User: The target is an anti-sigma factor antagonist from Nocardioides: MELDIARVGSELSPRGSVDLVSRQQLVDAGREVLAEHQSLTLNMKAVDFMDSVGLGALIELAKLASAAGGSLAVIEPSRSVHRLLTVTGLADAWPPAESPAEPPSDGGR

The starting minibinder is: SEEEEEEEFLKELIAFFEDFDKFAQDILRELKEAKKNGGDKEKIKEIKKIYREAEKENLKQIREFVEKYKAKKKKKD

This is the structural model for those sequences.
């Protein structure tokens, strides 16, 4: 409901909250990309809030991208997104991004 | 094999989130109903509490599962 999603080709740029209310909007947008492309890129720098349901949406999209023969890449994860990945331990074990090239200090740059 | 262990880890991780998403959809439906019925504030508060507690437990279980996987790989050190 409070999520805007911009699309350029195979890249989605969600803005706002990815949570219980909005997760399906993100998944639906990702399905449309994967119907035309094999891979999906999520630029998540404008996601200022995400909960465990939002993280589940990322996992679902990763599964769908893999089934299409490609992959999901998460680029520029916001502090909120990165914190959730860290709390679950997924940043180390199953990173949705290909590289932690931007492990910015969350408290400062 | 390491390849098989990684595939099993991913499958179980996905299952954790798929199971929780089904529960969350029921929670969302209940919240919408409670808001339509003149905004039953006591019911809304109860539903939000149930969701928050379930989310915390789900994240904890995921963390424990992930740490067990990491421990397996680290133990081969």
């Amino acid at each position: 409901m409070e999520l805007d999603i911009a699309r350029v080709g195979s890249e989605l740029s969600p803005r706002g909250s990815v949570d219980l209310v909005s997760r399906q909007q993100l998944v639906d947008a990702g399905r449309e990309v994967l119907a035309e492309h094999q891979s999906l890129t999520l630029n998540m720098k404008a996601v200022d809030f995400m909960d465990s349901v939002g993280l589940g949406a990322l996992i679902e999209l990763a599964k769908l991208a893999s089934a299409a023969g490609g992959s999901l890449a998460v680029i520029e994860p916001s502090r909120s997104v990165h914190r959730l990945l860290t709390v679950t331990g997924l940043a180390d074990a199953w990173p949705p991004a290909e590289s932690p090239a931007e492990p910015p200090s969350d408290g400062g740059r | 094999s390491e390849e098989e262990e990684e595939e099993e880890f991913l499958k179980e991780l996905i299952a954790f989130f798929e199971d929780f998403d089904k529960f969350a959809q029921d929670i969302l439906r209940e919240l919408k109903e409670a808001k339509k019925n003149g905004g039953d504030k006591e019911k809304i508060k109860e539903i939000k509490k149930i969701y928050r507690e379930a989310e915390k437990e789900n994240l904890k279980q995921i963390r424990e599962f992930v740490e067990k996987y990491k421990a397996k790989k680290k133990k081969k050190d």

All structures and outcomes here come from comparing computed predictions, not from measurements.

In the first round, does Ile62Val/Lys73Arg/Asp77Gln push the binder's affinity up or down? Ile62 rests against target Thr88, while the other two have no lasting contact.

Reply: Neither direction, the predictions suggest, so the starting design remains the incumbent, the best so far. Val62 still reaches Thr88, so the extra carbon of isoleucine seems dispensable.

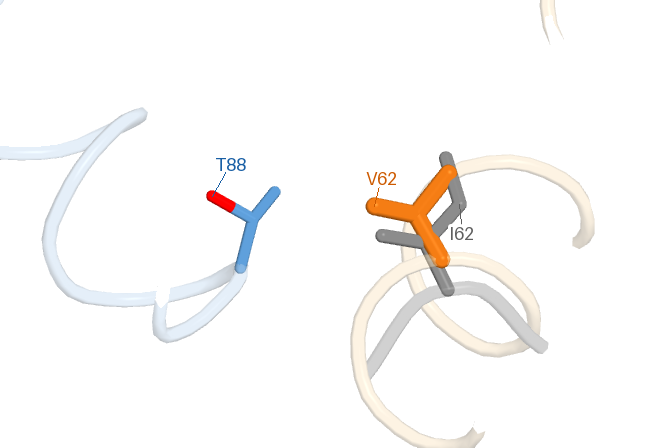
Ile62Val beside target Thr88, with the old side chain gray, the new one orange and target residues blue. The close-ups each come from a single predicted structure, whose polar contacts are dashed; the text follows the consensus of the predictions, so the two can differ.

User: Imagine the incumbent with Phe9Lys/Glu18Trp/Tyr51Asn. Phe9 grazes target Leu90, Glu18 has no partner, and Tyr51 hydrogen-bonds to target Asp51. How does affinity compare?

Reply: Predicted affinity is lower. Lys9 and Trp18 make no stable contact, and Asn51 lies against target Leu20 as the binder shifts. Losing either aromatic ring could be responsible.

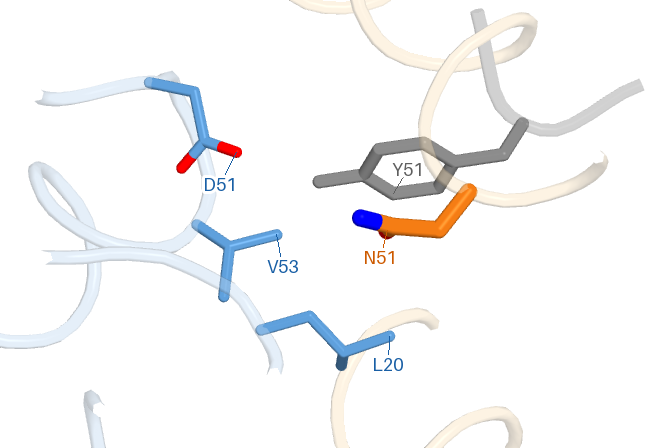
Tyr51Asn with target Leu20, Asp51 and Val53.

User: What does Leu13Val/Phe17Arg/Asn58Thr do to affinity? Leu13 touches target Ile59 and Leu90, Phe17 covers target Ser52, Leu55, Gly56 and Ile59, and Asn58 brushes that serine.

Reply: It lowers predicted affinity sharply, and the binder cannot be placed reliably. Burying a charged arginine on a mostly nonpolar patch is a plausible cause, though the other changes may contribute.

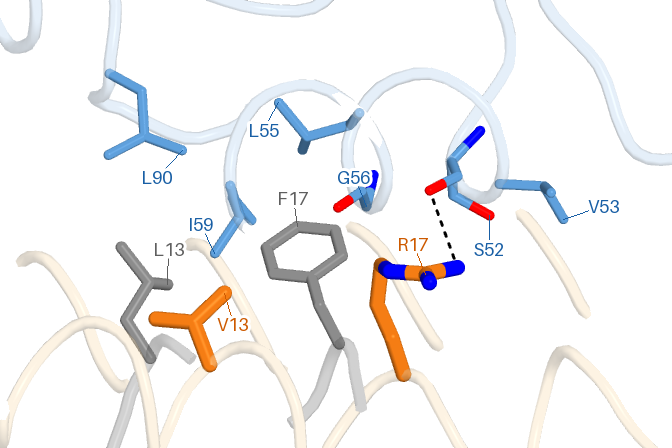
Phe17Arg and Leu13Val with target Leu55, Gly56, Ile59 and Leu90.

User: With Tyr51Ile/Ile62Val, is binding tightened or loosened? Tyr51 bonds to target Asp51, and Ile62 meets target Thr88.

Reply: Loosened, by the look of the prediction. Val62 keeps its contact, but Ile51 has none. Since valine was tolerated in the first round, losing tyrosine's reach and hydroxyl is the likelier cost.

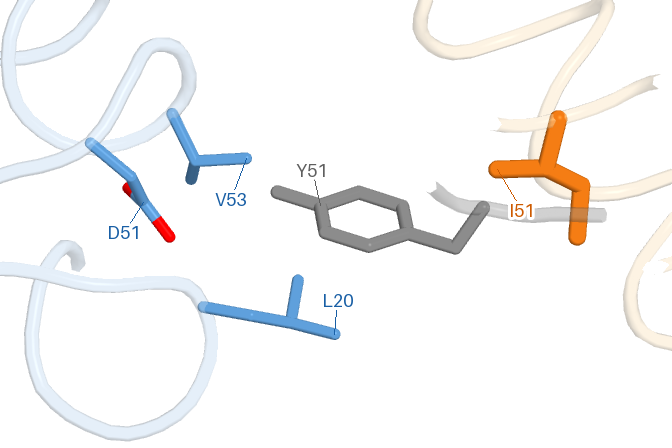
Tyr51Ile with target Leu20, Asp51 and Val53.

User: Which direction does binding move with Glu6Trp/Glu55Ser/Ile62Val/Val66Thr? Glu6 has no partner, and Glu55 bonds to the backbone of target Ser52, close to target Asp51. Ile62 touches target Thr88, and Val66 target Gly89 and Leu90.

Reply: Upward in the predictions, making this the new incumbent. Trp6 lies across target Ala93, Trp94 and Pro95. Val62 and Thr66 preserve the earlier packing, and Thr66 adds a hydrogen bond to the backbone of target Thr88. Nearby, binder Glu7 gains a bond to target Ser66. Ser55 makes little contact but probably relieves repulsion from target Asp51. Any of these could help.

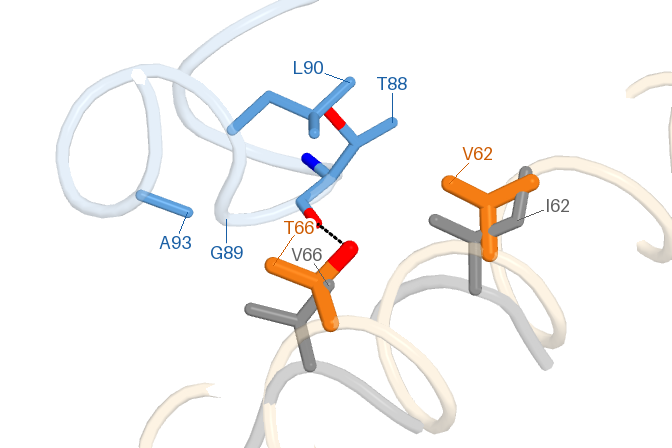
Val66Thr and Ile62Val with target Thr88, Gly89 and Leu90.

User: Does Phe9His/Phe17Leu strengthen binding? Phe9 now sits on target Leu90, and Phe17 on target Leu55 and Gly56.

Reply: No, modelled binding gets weaker. His9 loses the contact, and Leu17 only skims target Ser52, Gly56 and Ile59. Thinner hydrophobic packing at either position may explain it.

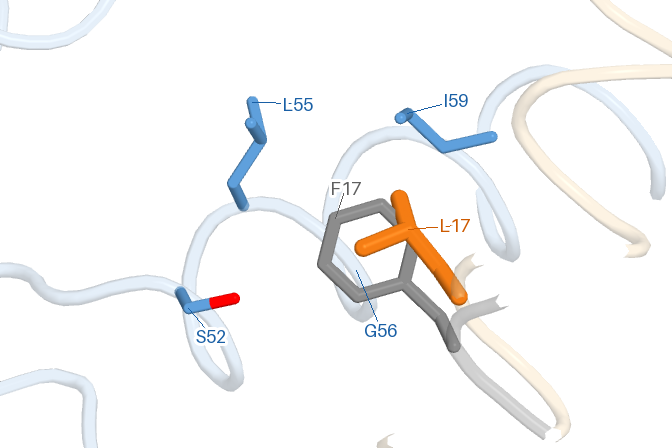
Phe17Leu with target Ser52, Leu55, Gly56 and Ile59.

User: Does Leu10Ile/Phe17His push affinity up or down? Leu10 contacts target Ile59 and Ala62, and Phe17 target Leu55 and Gly56.

Reply: Neither, it seems from the predictions, and the incumbent stays. Ile10 merely grazes target Trp94, while His17 hydrogen-bonds to target Ser52 and touches target Ile59. The new bonding may offset packing lost around binder Trp6 and position 10.

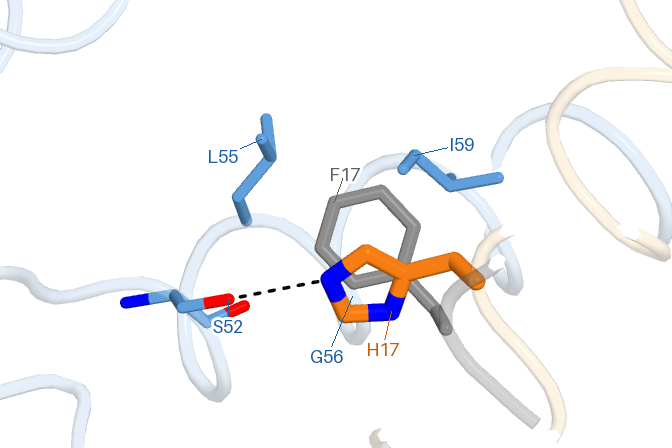
Phe17His with target Ser52, Leu55, Gly56 and Ile59.

User: Imagine a version differing only by Asp21Tyr/Ala24Val/Ser55Ala/Tyr69Val. Asp21 lightly touches target Arg23, Ala24 target Leu20 and Val53, and Ser55 target Asp51 and Ser52. Tyr69 leans on target Ala93. How does it compare?

Reply: Its computed affinity is lower. Tyr21 and Val24 settle against those same neighbours, but Ala55 makes little contact, Val69 loses target Ala93, and binder Trp6, Glu7 and Leu10 each give up an interaction. Losses at that end of the interface apparently outweigh gains at the other.

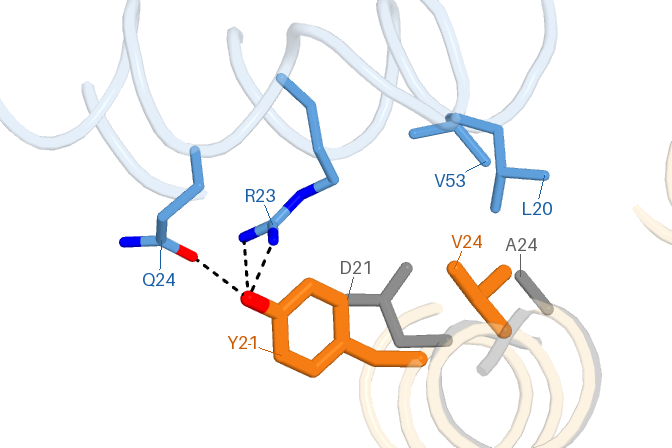
Asp21Tyr and Ala24Val with target Leu20, Arg23 and Val53.

User: What does Phe17Leu/Asn58Thr/Lys70Leu do to affinity? Phe17 covers target Leu55 and Gly56, Asn58 bonds to target Ser52, and Lys70 forms a salt bridge with target Asp92 while touching target Ala93.

Reply: Nothing meaningful; predicted affinity holds steady, so none is kept. Leu17 meets target Ile59, Thr58 target Ser52, and Leu70 target Asp92 and Ala93. Packing may substitute for the polar interactions, or opposing effects may cancel.

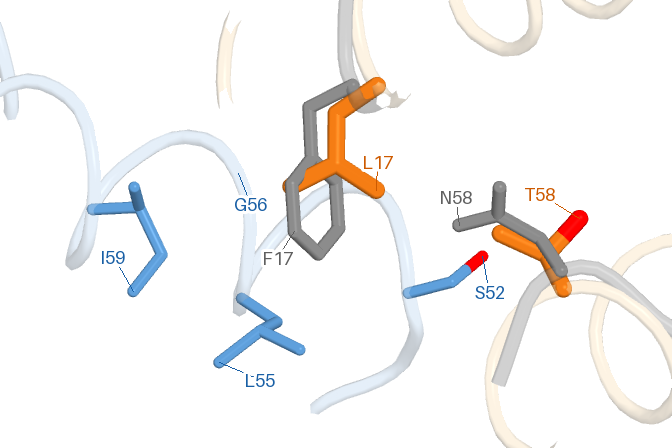
Phe17Leu and Asn58Thr with target Ser52, Leu55, Gly56 and Ile59.

User: With Glu64Lys/Lys70Leu/Lys73Arg, is binding tightened or loosened? Only Lys70 engages the target, at Asp92 and Ala93.

Reply: Tightened, as modelled, and this becomes the incumbent. Leu70 rests against both target residues, Arg73 hydrogen-bonds to their backbones, and Lys64 stays free. Arginine suits exposed backbone carbonyls, yet it found no partner in the first round, so its contribution probably depends on the surrounding changes.

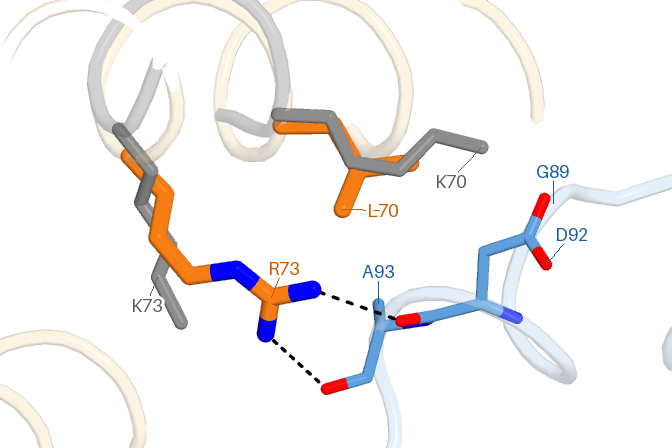
Lys70Leu and Lys73Arg with target Gly89, Asp92 and Ala93.

User: Which direction does binding move with Asp26Glu/Leu28Gln? Asp26 has no partner, and Leu28 touches target Leu20.

Reply: Nowhere; the prediction stays flat and the incumbent stands. Glu26 remains free and Gln28 still reaches Leu20, suggesting that this contact tolerates a polar side chain.

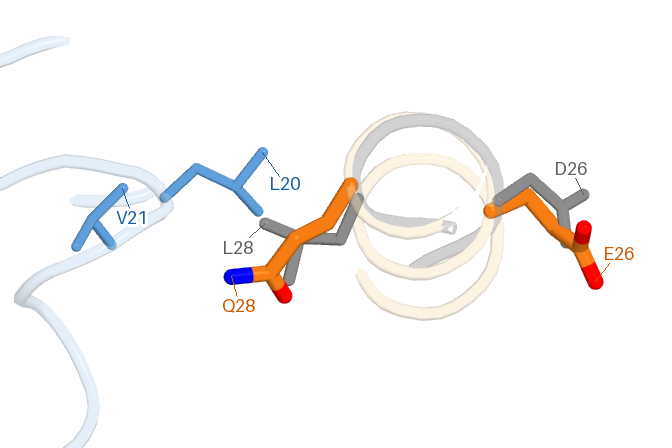
Leu28Gln and Asp26Glu with target Leu20 and Val21.

User: Does Phe17Leu/Ala24Val/Val62Asp strengthen binding? Phe17 lies on target Leu55 and Gly56, Ala24 skims target Leu20 and Val53, and Val62 contacts target Leu55 and Thr88.

Reply: No, predicted binding gets far weaker. Val24 meets target Val53, but Leu17 hardly reaches target Gly56, and Asp62 loses target Leu55. The other two changes appeared in milder outcomes, so a carboxylate in a hydrophobic spot is the main suspect.

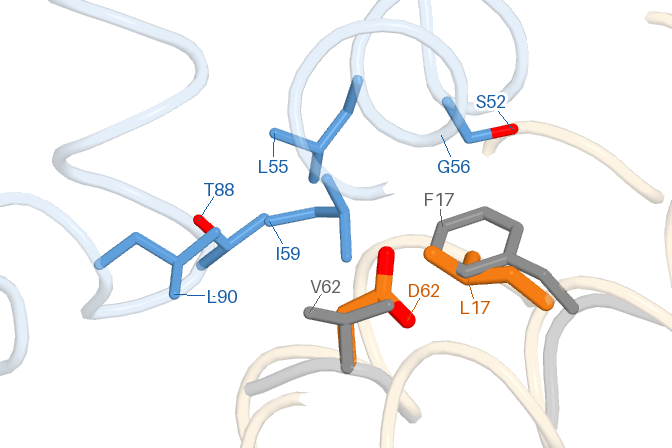
Phe17Leu and Val62Asp with target Leu55, Gly56 and Thr88.

User: Does Trp6Met/Ser55Leu/Arg63Leu send affinity up or down? Trp6 covers target Ala93 through Pro95. Ser55 bonds to the target backbone at Ser52, and Arg63 does so at Thr86 and Val87.

Reply: Far down in the predictions, with no dependable bound arrangement to inspect. Leucine side chains cannot make those hydrogen bonds, and methionine lacks tryptophan's broad face, so each change could hurt.

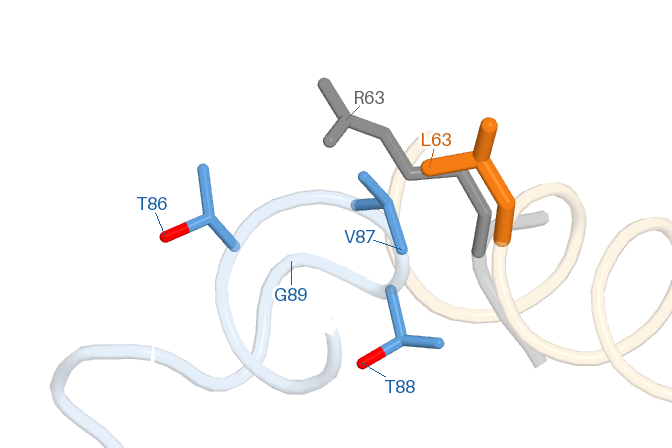
Arg63Leu with target Thr86, Val87, Thr88 and Gly89.

User: Picture the incumbent with Ile14Leu/Glu18Gly/Glu42Gly. Ile14 touches target Ile59 and Lys63, and neither glutamate has a partner. How does affinity compare?

Reply: Expected affinity is roughly unchanged, so the incumbent remains. Leu14 keeps both contacts and adds target Glu60, while the glycines make none. Either aliphatic shape seems to fit position 14.

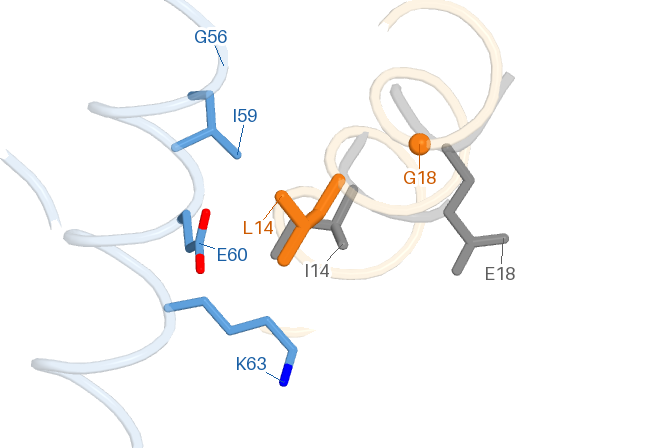
Ile14Leu and Glu18Gly with target Ile59, Glu60 and Lys63.

User: What does Trp6Arg/Phe17Glu do to affinity? Trp6 spans target Ala93 through Pro95, and Phe17 target Leu55 and Gly56.

Reply: It lowers computed affinity. Arg6 finds no lasting contact, and Glu17 sits against target Gly56 and Ile59. Binder Glu18 gains a salt bridge to target Lys63, but that apparently cannot repay swapping aromatic rings for charges on nonpolar surfaces.

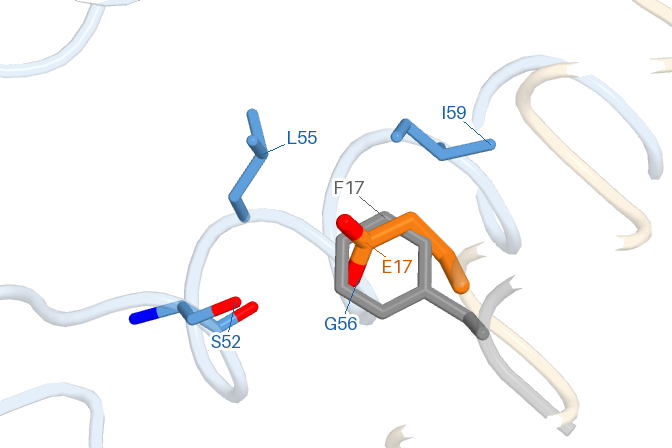
Phe17Glu with target Ser52, Leu55, Gly56 and Ile59.

User: With Phe20Asp/Leu59Asn/Tyr69Met/Leu70Gln, is binding tightened or loosened? Phe20 touches target Ser52 and Val53, and Leu59 target Ser52, Leu84 and Thr88. Tyr69 and Leu70 share target Ala93, with Leu70 also on target Asp92.

Reply: Greatly loosened, going by the prediction, which offers no trustworthy placement. Making several hydrophobic contacts polar probably removes too much packing, though no single change can be blamed.

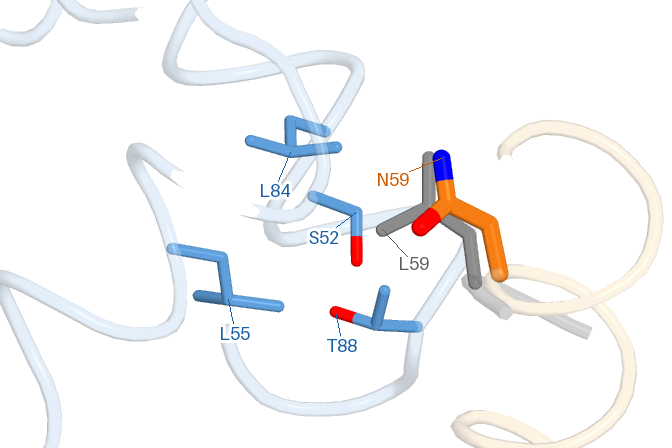
Leu59Asn, overlaid on the incumbent's pose, with target Ser52, Leu84 and Thr88.

User: Which direction does binding move with Lys11Asp/Arg52Glu? Neither binder residue has a persistent target contact.

Reply: Upward, as predicted, giving a new incumbent. Asp11 forms a salt bridge with target Lys63, while Glu52 stays unpaired. Facing that lysine with an opposite charge is the likeliest reason, although a longer-range effect of Glu52 is possible.

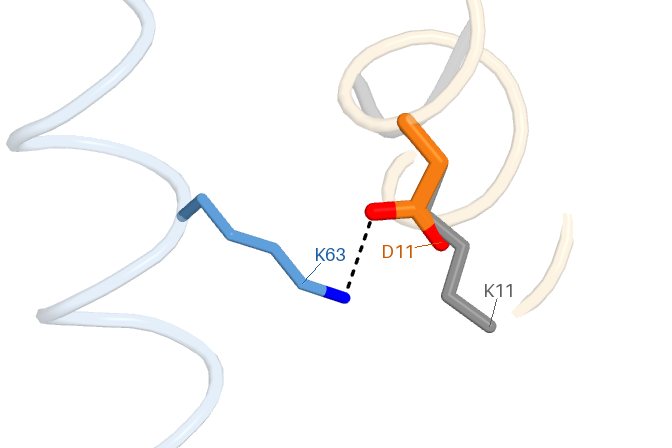
Lys11Asp with target Lys63.

User: Does Leu59Phe/Arg73Phe strengthen binding? Leu59 contacts target Ser52, Leu84 and Thr88, and Arg73 bonds to the target backbone at Asp92 and Ala93.

Reply: No, modelled binding weakens. Phe59 keeps those neighbours and adds target Asp51 and Leu55, but Phe73 loses touch. The missing arginine bonds may outweigh the extra packing, or the larger ring at 59 may fit less comfortably.

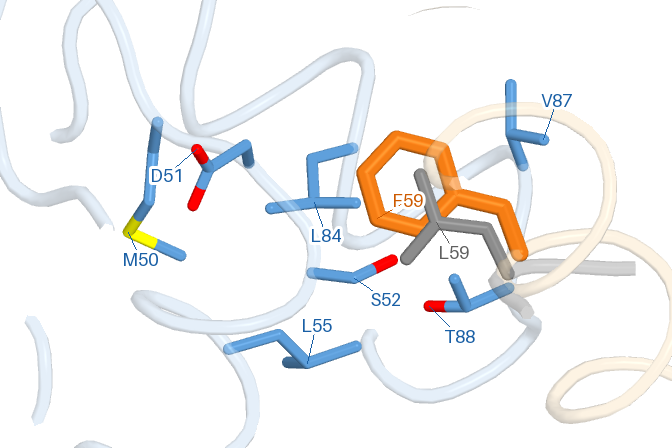
Leu59Phe with target Asp51, Ser52, Leu55, Leu84 and Thr88.

User: Which design comes out best, and what does this target want from a binder?

Reply: The best carries Glu6Trp/Lys11Asp/Arg52Glu/Glu55Ser/Ile62Val/Glu64Lys/Val66Thr/Lys70Leu/Lys73Arg. It is predicted to bind far better than the start, with a confidently modelled interface: SEEEEWEEFLDELIAFFEDFDKFAQDILRELKEAKKNGGDKEKIKEIKKIYEEASKENLKQVRKFTEKYLAKRKKKD

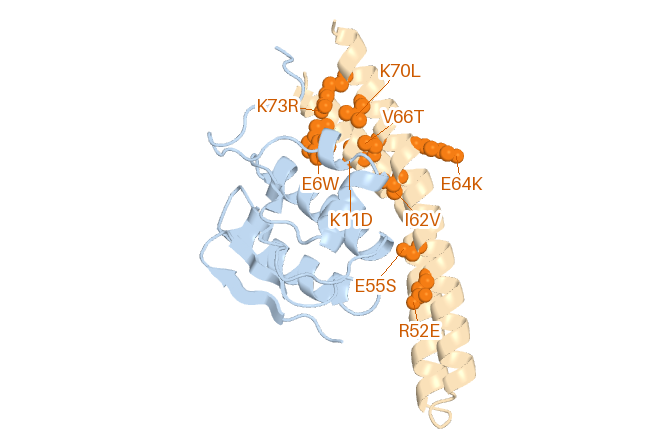
The final complex, with the target pale blue, the binder pale orange and side chains that differ from the start as orange spheres.

The predictions favor a hydrophobic face on the binder's first helix: Trp6 over target Ala93 through Pro95, Phe9 on target Leu90, aliphatic residues at 10, 13 and 14 around target Ile59, and Phe17 and Phe20 along target Ser52 through Gly56. An acid at binder position 11 complements target Lys63. Histidine or leucine at 17 is tolerated in some combinations.

On the second helix, they favor nonpolar Leu59 and Val62 against target Thr88, and Tyr69 and Leu70 against target Ala93. Hydrogen bonds surround this packing: binder Tyr51, Ser55 and Asn58 engage target Asp51 and Ser52, while binder Arg63, Thr66 and Arg73 reach the target backbone between Thr86 and Ala93.

They disfavor charges at binder positions 6, 9, 17, 20 and 62, and losing the hydrogen-bonding side chains at 51, 63 and 73. Because every round combines changes, these preferences for individual positions remain inferences.